Edit by edit: a minibinder against a DUF86 protein

The target is a DUF86 domain-containing protein from Pseudomonadota.

Target sequence: MPSRPPRHDPADCLTDIIDNAERIERYLAGMDRAAFEADGRTRDAVERCVERVCEAVHRLGDRAEALMPGDPWGDIRGTGNRLRHAYDRVDPDVIWAAARHEVPALAADARRALERLEDSDSDGG

Starting binder sequence: SLEARLAALKAKRKELKELIVIFTQAYIQAEAEARENGLLNSPGPVAQREIKAHMIDFLKWDLRKTRKEIKEVKAQIAEERARQ

Predicted structure:
């Protein structure tokens, strides 16, 4: 197929961000940075979720800044690509900071954006 | 509770400050190693440093936001206590 439309439904992209952020939160429950660094299985699972968040932001494209204004998310897509293509082992501190702090902040903004979209769709209701 | 939220925000502030130091030191060390090995501008080492630089920028932004939230929650606690 010479052309495949990009996935442009912003609600689906925002939902993917939120779902993966919630999964990360469950994986990290009760875990500090030292425990995370020592747990390769949890680290691999969390890294995969971070990559899915980055891919969802990539699918939003230029609309990410419009949907989530005031955020530093403009190049998180590039970060996800670097994570996928970093053939050397990625520093566990990078994954920890992204999973514990960056993704939750992005998910909070994604929730607000999704609420705004749903309010526009359901202004009668 | 507002008190529980304030405690969580203060814990987050502490970790953000620690992570900023960690990534700043890691960036400086990675740059020094790349320079020593003649790889300062090689794509792999550059990409690794760029990830750390991005994280420093985000953590500083998050720290500013967290500091604002702490002030807001403290004000809310003061308002609730004034209504008692």
């Amino acid at each position: 197929m010479p052309s495949r439309p990009p996935r442009h439904d912003p609600a689906d992209c925002l939902t993917d961000i939120i779902d993966n952020a919630e999964r990360i939160e469950r994986y990290l429950a009760g875990m500090d940075r030292a425990a995370f660094e020592a747990d390769g299985r949890t680290r691999d699972a969390v890294e995969r979720c971070v990559e899915r968040v980055c891919e969802a932001v990539h699918r939003l494209g230029d609309r990410a800044e419009a949907l989530m204004p005031g955020d530093p998310w403009g190049d998180i897509r590039g970060t996800g690509n670097r994570l996928r293509h970093a053939y050397d082992r990625v520093d566990p501190d990078v994954i920890w900071a992204a999973a514990r702090h960056e993704v939750p902040a992005l998910a909070a903004d994604a929730r607000r954006a999704l609420e705004r979209l749903e309010d526009s769709d359901s202004d009668g209701g | 509770s507002l008190e529980a939220r304030l405690a969580a925000l203060k814990a987050k502030r502490k970790e953000l400050k620690e992570l900023i130091v960690i990534f700043t030191q890691a960036y400086i060390q990675a740059e020094a190693e790349a320079r020593e090995n003649g790889l300062l501008n090689s794509p792999g080492p550059v990409a690794q440093r760029e990830i750390k630089a991005h994280m420093i920028d985000f953590l500083k932004w998050d720290l500013r936001k967290t500091r604002k939230e702490i002030k807001e929650v403290k004000a809310q606690i003061a308002e609730e206590r004034a209504r008692q």

All structures and binding outcomes here are a computer model's predictions, not measurements.

Problem. Gln48, on the binder's second helix, only grazes target Ala86. Is predicted binding better after Q48E, or not?

Solution. Not. It is far worse, and the binder cannot be placed with confidence. Glutamate is about the size of glutamine, so its negative charge is the likely cause. The starting design remains the baseline.

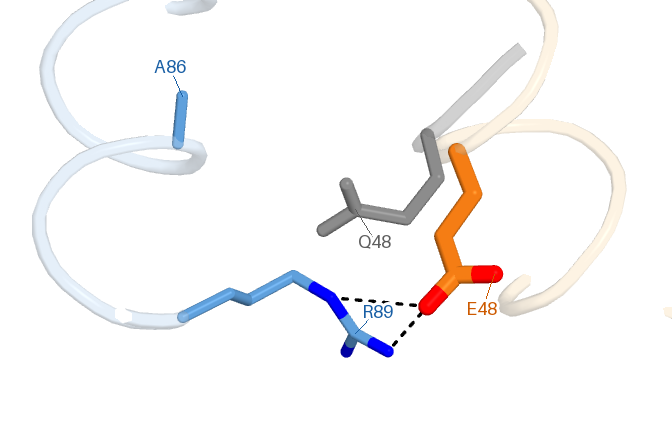
Q48E near target Ala86 and Arg89, with the old side chain gray, the new one orange and target residues blue. Dashes in these pictures mark polar contacts in a single prediction; a bond that most other predictions lack is treated as absent in the text.

Problem. Binder Lys65, on the second helix, has no stable contact with the target. If K65G is introduced, does binding go down?

Solution. Yes, predicted binding drops steeply, and no reliable complex emerges. Flexible glycine may destabilize the helix, which could matter even without a direct contact.

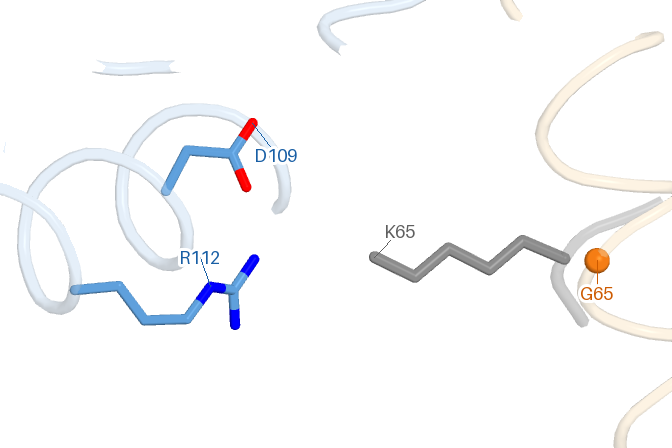
K65G with target Asp109 and Arg112.

Problem. Ile51, on the binder's second helix, rests against target Arg82 and Val94. Would I51Y be worth keeping?

Solution. No, modelled binding declines greatly. Tyrosine keeps target Arg82 but trades Val94 for Leu83. The large ring probably fits poorly where a compact, branched side chain sat.

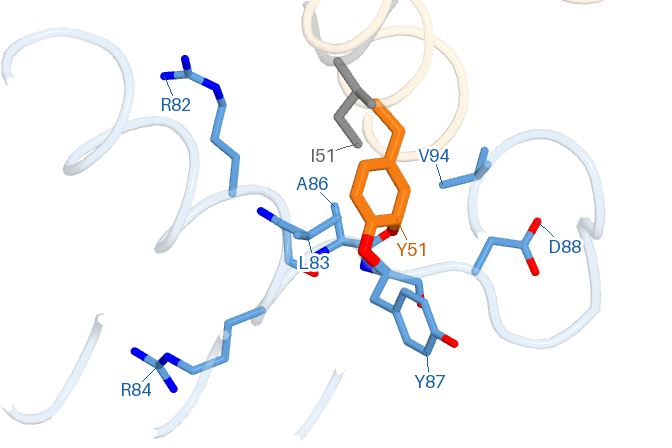
I51Y among target residues including Arg82, Leu83 and Val94.

Problem. Glu15, on the binder's first helix, lies against target Trp96 and His101 and hydrogen-bonds to both. How would binding shift with E15P?

Solution. It is predicted to weaken severely, and the binder's position becomes uncertain. Proline cannot make those side-chain hydrogen bonds and probably distorts the helix too.

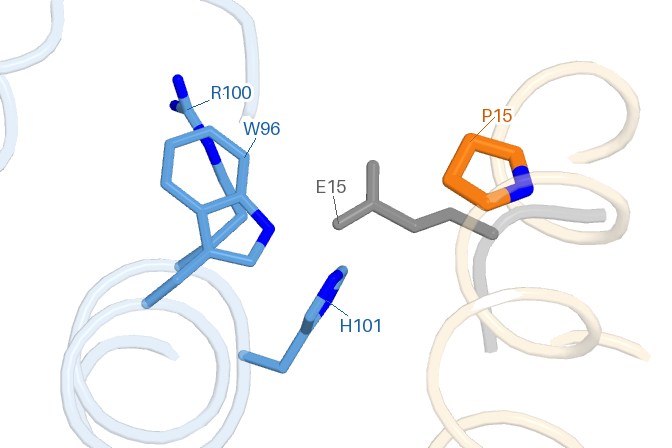
E15P laid onto the baseline's pose, with target Trp96, Arg100 and His101.

Problem. Phe58, on the binder's second helix, nestles among target Trp73, His101, Glu102 and Ala105. If the binder carried F58Y, would binding get stronger?

Solution. No, it is expected to weaken sharply, with no trustworthy bound arrangement. Tyrosine adds only a hydroxyl, suggesting that the site lacks room or a suitable partner for a polar tip.

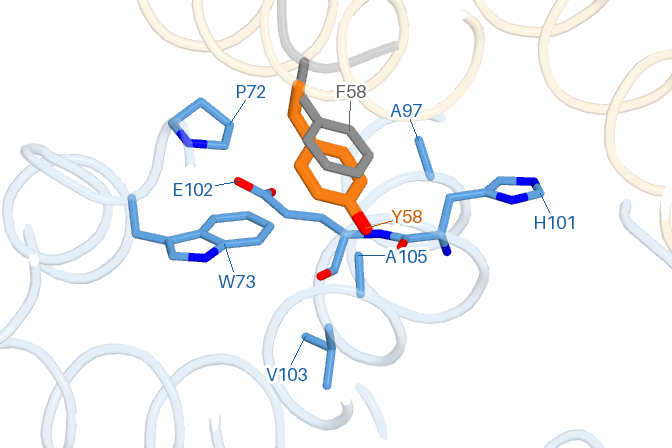
F58Y laid onto the baseline's pose, with target residues including Trp73, His101, Glu102 and Ala105.

Problem. Binder Asp62, on the second helix, just brushes target His101. Is predicted binding better after D62W, or not?

Solution. Not. It is worse. Tryptophan reaches target Ala105 and binder Leu19 gains target Ala97, but binder Met55 loses target Ala98. The bulky ring may nudge neighboring side chains out of place.

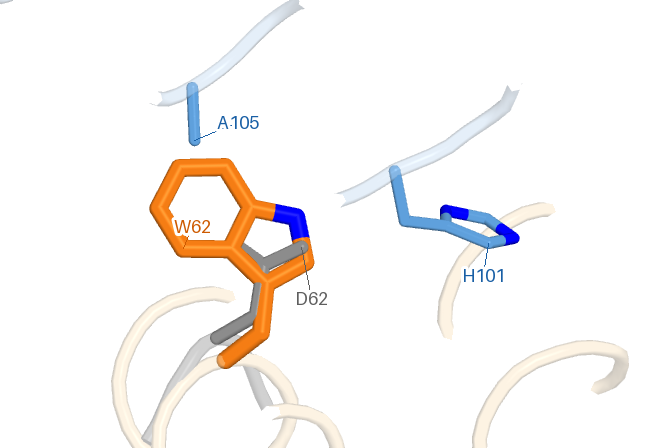
D62W with target His101 and Ala105.

Problem. Leu16, on the binder's first helix, leans on target His101. If L16M is introduced, does binding go down?

Solution. No, predicted binding holds about steady. Methionine still meets target His101, while binder Leu19 and Leu59 pick up target Ala97 and His101, respectively. A flexible hydrophobic chain seems to do leucine's job, and the baseline keeps Leu16.

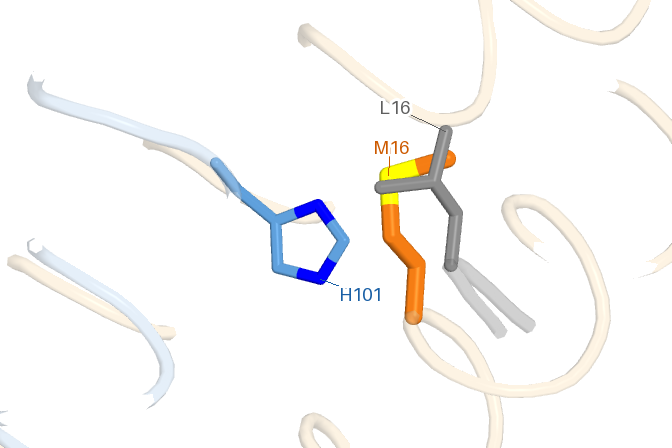
L16M beside target His101.

Problem. Binder Val21, on the first helix, makes no consistent contact with the target. Would V21E be worth keeping?

Solution. Yes, computed binding improves, and V21E enters the baseline. Glutamate makes no consistent contact either, so contacts do not explain the gain. It may suit an exposed helical position better than valine does.

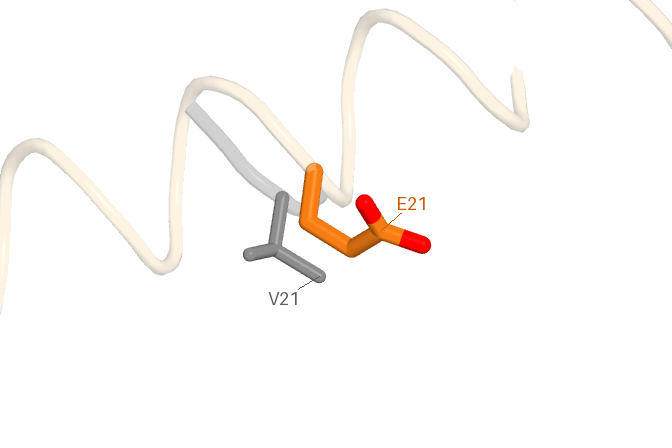
V21E, with no target residue close enough to draw.

Problem. In this baseline, Phe58 on the binder's second helix touches target Pro72, Trp73, His101, Glu102 and Ala105. How would binding shift with F58K?

Solution. It is predicted to weaken drastically, and the model cannot settle on a complex. Although target Glu102 offers an opposite charge, this result and the tyrosine variant together suggest that the site prefers a nonpolar ring.

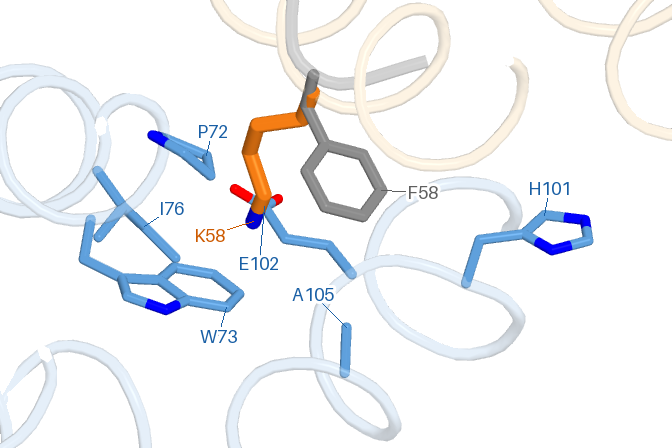
F58K laid onto the baseline's pose, with target residues including Pro72, Trp73 and Glu102.

Problem. Binder Leu59, on the second helix, sits against target His101. If the binder carried L59I, would binding get stronger?

Solution. No, modelled binding stays about the same. Isoleucine meets target Glu102 instead. Binder Ile51 gains target Thr79, and binder Lys52 forms a salt bridge with target Asp91. Meanwhile binder Phe58 loses target His101, and binder His54 shifts its hydrogen bonding from target Thr79 and Glu102 to Asp75. Gains and losses apparently cancel, and the baseline keeps Leu59.

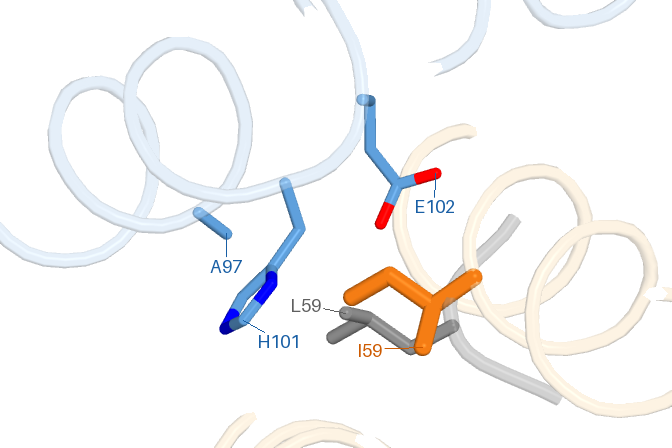
L59I with target Ala97, His101 and Glu102.

Problem. Leu19, on the binder's first helix, presses against target Trp96 and Ala97. Is predicted binding better after L19R, or not?

Solution. Not. It is much worse, with no dependable placement of the binder. A long, charged arginine is probably costly to bury against this hydrophobic patch.

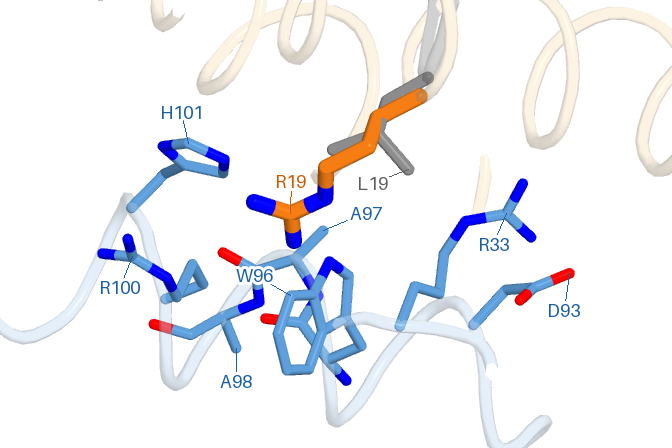
L19R laid onto the baseline's pose, with target residues including Trp96, Ala97 and Arg100.

Problem. Binder Glu15, on the first helix, still hydrogen-bonds to target Trp96 and His101 and lies against the latter. If E15M is introduced, does binding go down?

Solution. Yes, predicted binding falls steeply, leaving the bound geometry in doubt. Methionine suits a helix but, like proline, lacks the carboxylate, which points to the polar contacts as the important loss.

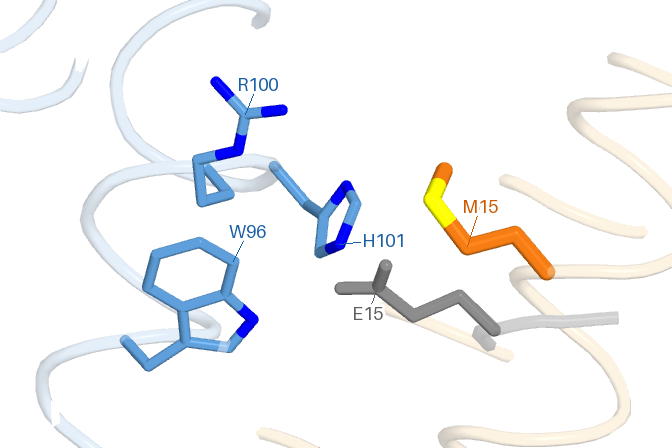
E15M with target Trp96, Arg100 and His101.

Problem. Binder Leu16, on the first helix, remains in contact with target His101. Would L16F be worth keeping?

Solution. No, computed binding declines sharply, and no convincing complex appears. Since methionine is tolerated, the likely trouble is the width and rigidity of the ring.

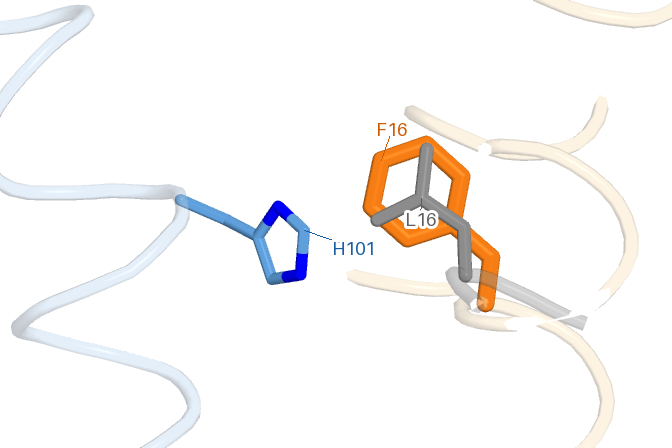
L16F beside target His101.

Problem. Ile22, on the binder's first helix, lightly touches target Arg33 and Asp93. How would binding shift with I22S?

Solution. It is expected to weaken. Serine keeps the same faint contacts and binder Leu19 gains target Arg33, so contacts offer little explanation. Isoleucine's bulk may help shield the edge of the interface.

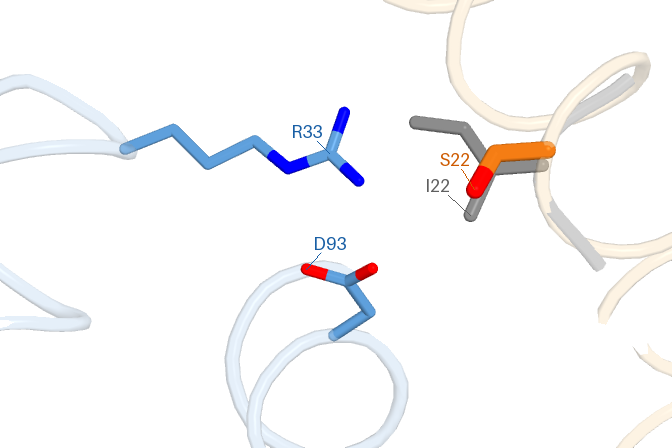
I22S with target Arg33 and Asp93.

Problem. Binder Asp62, on the second helix, still only skims target His101. If the binder carried D62L, would binding get stronger?

Solution. Yes, it is predicted to strengthen, and D62L joins V21E in the baseline. Leucine packs against target His101, and binder Ala47 and Ile51 gain target Arg82 and Thr79, respectively. Binder His54 exchanges its hydrogen bonds to target Thr79 and Glu102 for bonding to Asp75, and binder Phe58 loses target Ala105. A medium-sized hydrophobic side chain seems to fit here where tryptophan is too bulky.

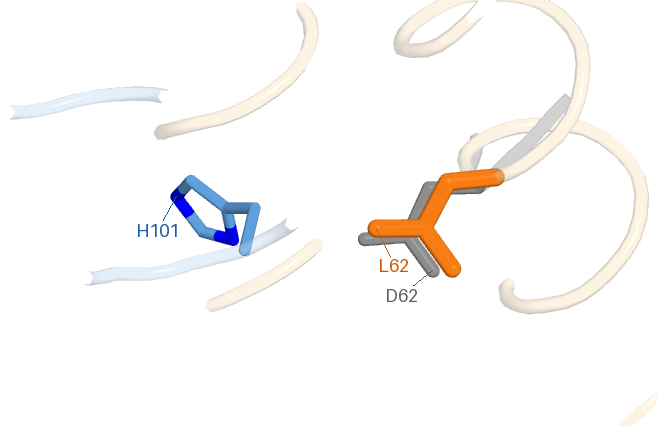
D62L beside target His101.

Problem. Phe23, on the binder's first helix, covers target Asp93, Val94 and Ala97. Is predicted binding better after F23L, or not?

Solution. Better, yes, and the edit is kept. Leucine retains only target Asp93, but binder Ile22 now packs against target Arg33 and Asp93, and binder Lys52 against target Asp91. The smaller side chain may let its neighbors settle closer.

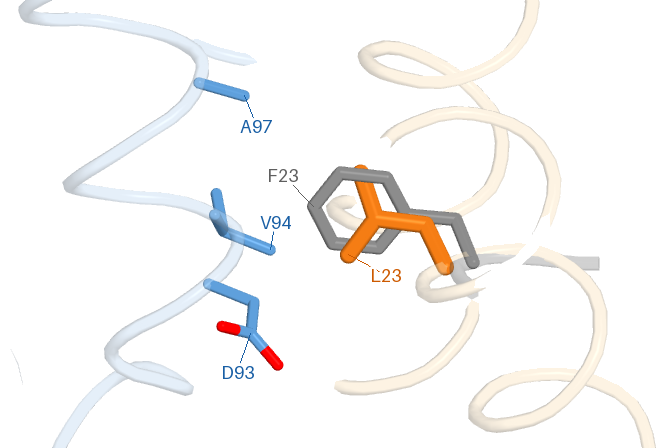
F23L with target Asp93, Val94 and Ala97.

The best design overall carries V21E/F23L/D62L. It is predicted to bind far better than the starting design, with a confidently modelled interface.

Final binder sequence: SLEARLAALKAKRKELKELIEILTQAYIQAEAEARENGLLNSPGPVAQREIKAHMIDFLKWLLRKTRKEIKEVKAQIAEERARQ

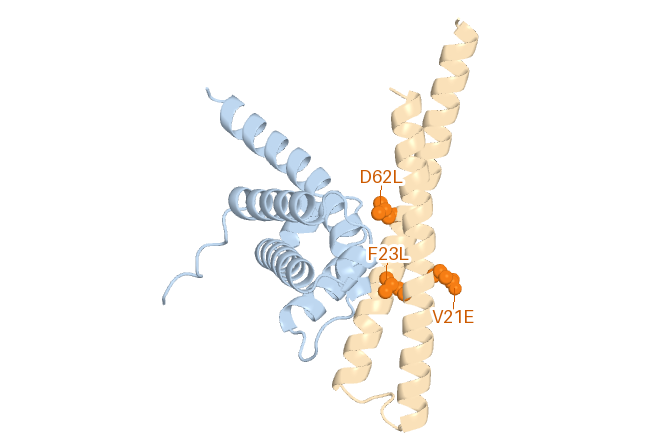
The whole final complex, with the target pale blue, the binder pale orange and the side chains changed by V21E/F23L/D62L as orange spheres.

The predictions favor closely fitted hydrophobic side chains along the target helix that bears Trp96, Ala97 and His101. Binder Leu19 covers target Trp96 and Ala97, binder Leu16, Leu59 and Leu62 gather around target His101, and binder Met55 lies on target Ala97, Ala98 and Glu102. Binder position 58 does best with phenylalanine, which finally sits against target Pro72, Ile76 and Glu102. Position 51 favors isoleucine over tyrosine, against target Thr79, Arg82, Leu83 and Val94. Near target Asp93, the preferred binder residues are Ile22 and Leu23.

Among polar residues, the predictions favor binder Glu15, which ends up against target His101 and in a salt bridge with target Arg100, and binder Glu21, away from the interface. Binder Glu50 and Lys52 pair with target Arg82 and Asp91, binder His54 hydrogen-bonds to target Asp75, and binder Trp61 rests on target Asp71 and Pro72. No variant tests these contacts, or the possible repulsion between binder Asp57 and target Asp75.

On the binder, the predictions argue against larger rings at positions 16, 51 and 62, charge at 19, 48 and 58, a hydroxyl on the ring at 58, serine at 22, loss of the carboxylate at 15, and glycine or proline at the helical sites tried. They favor moderate hydrophobic bulk on intact helices, with Glu15 preserved.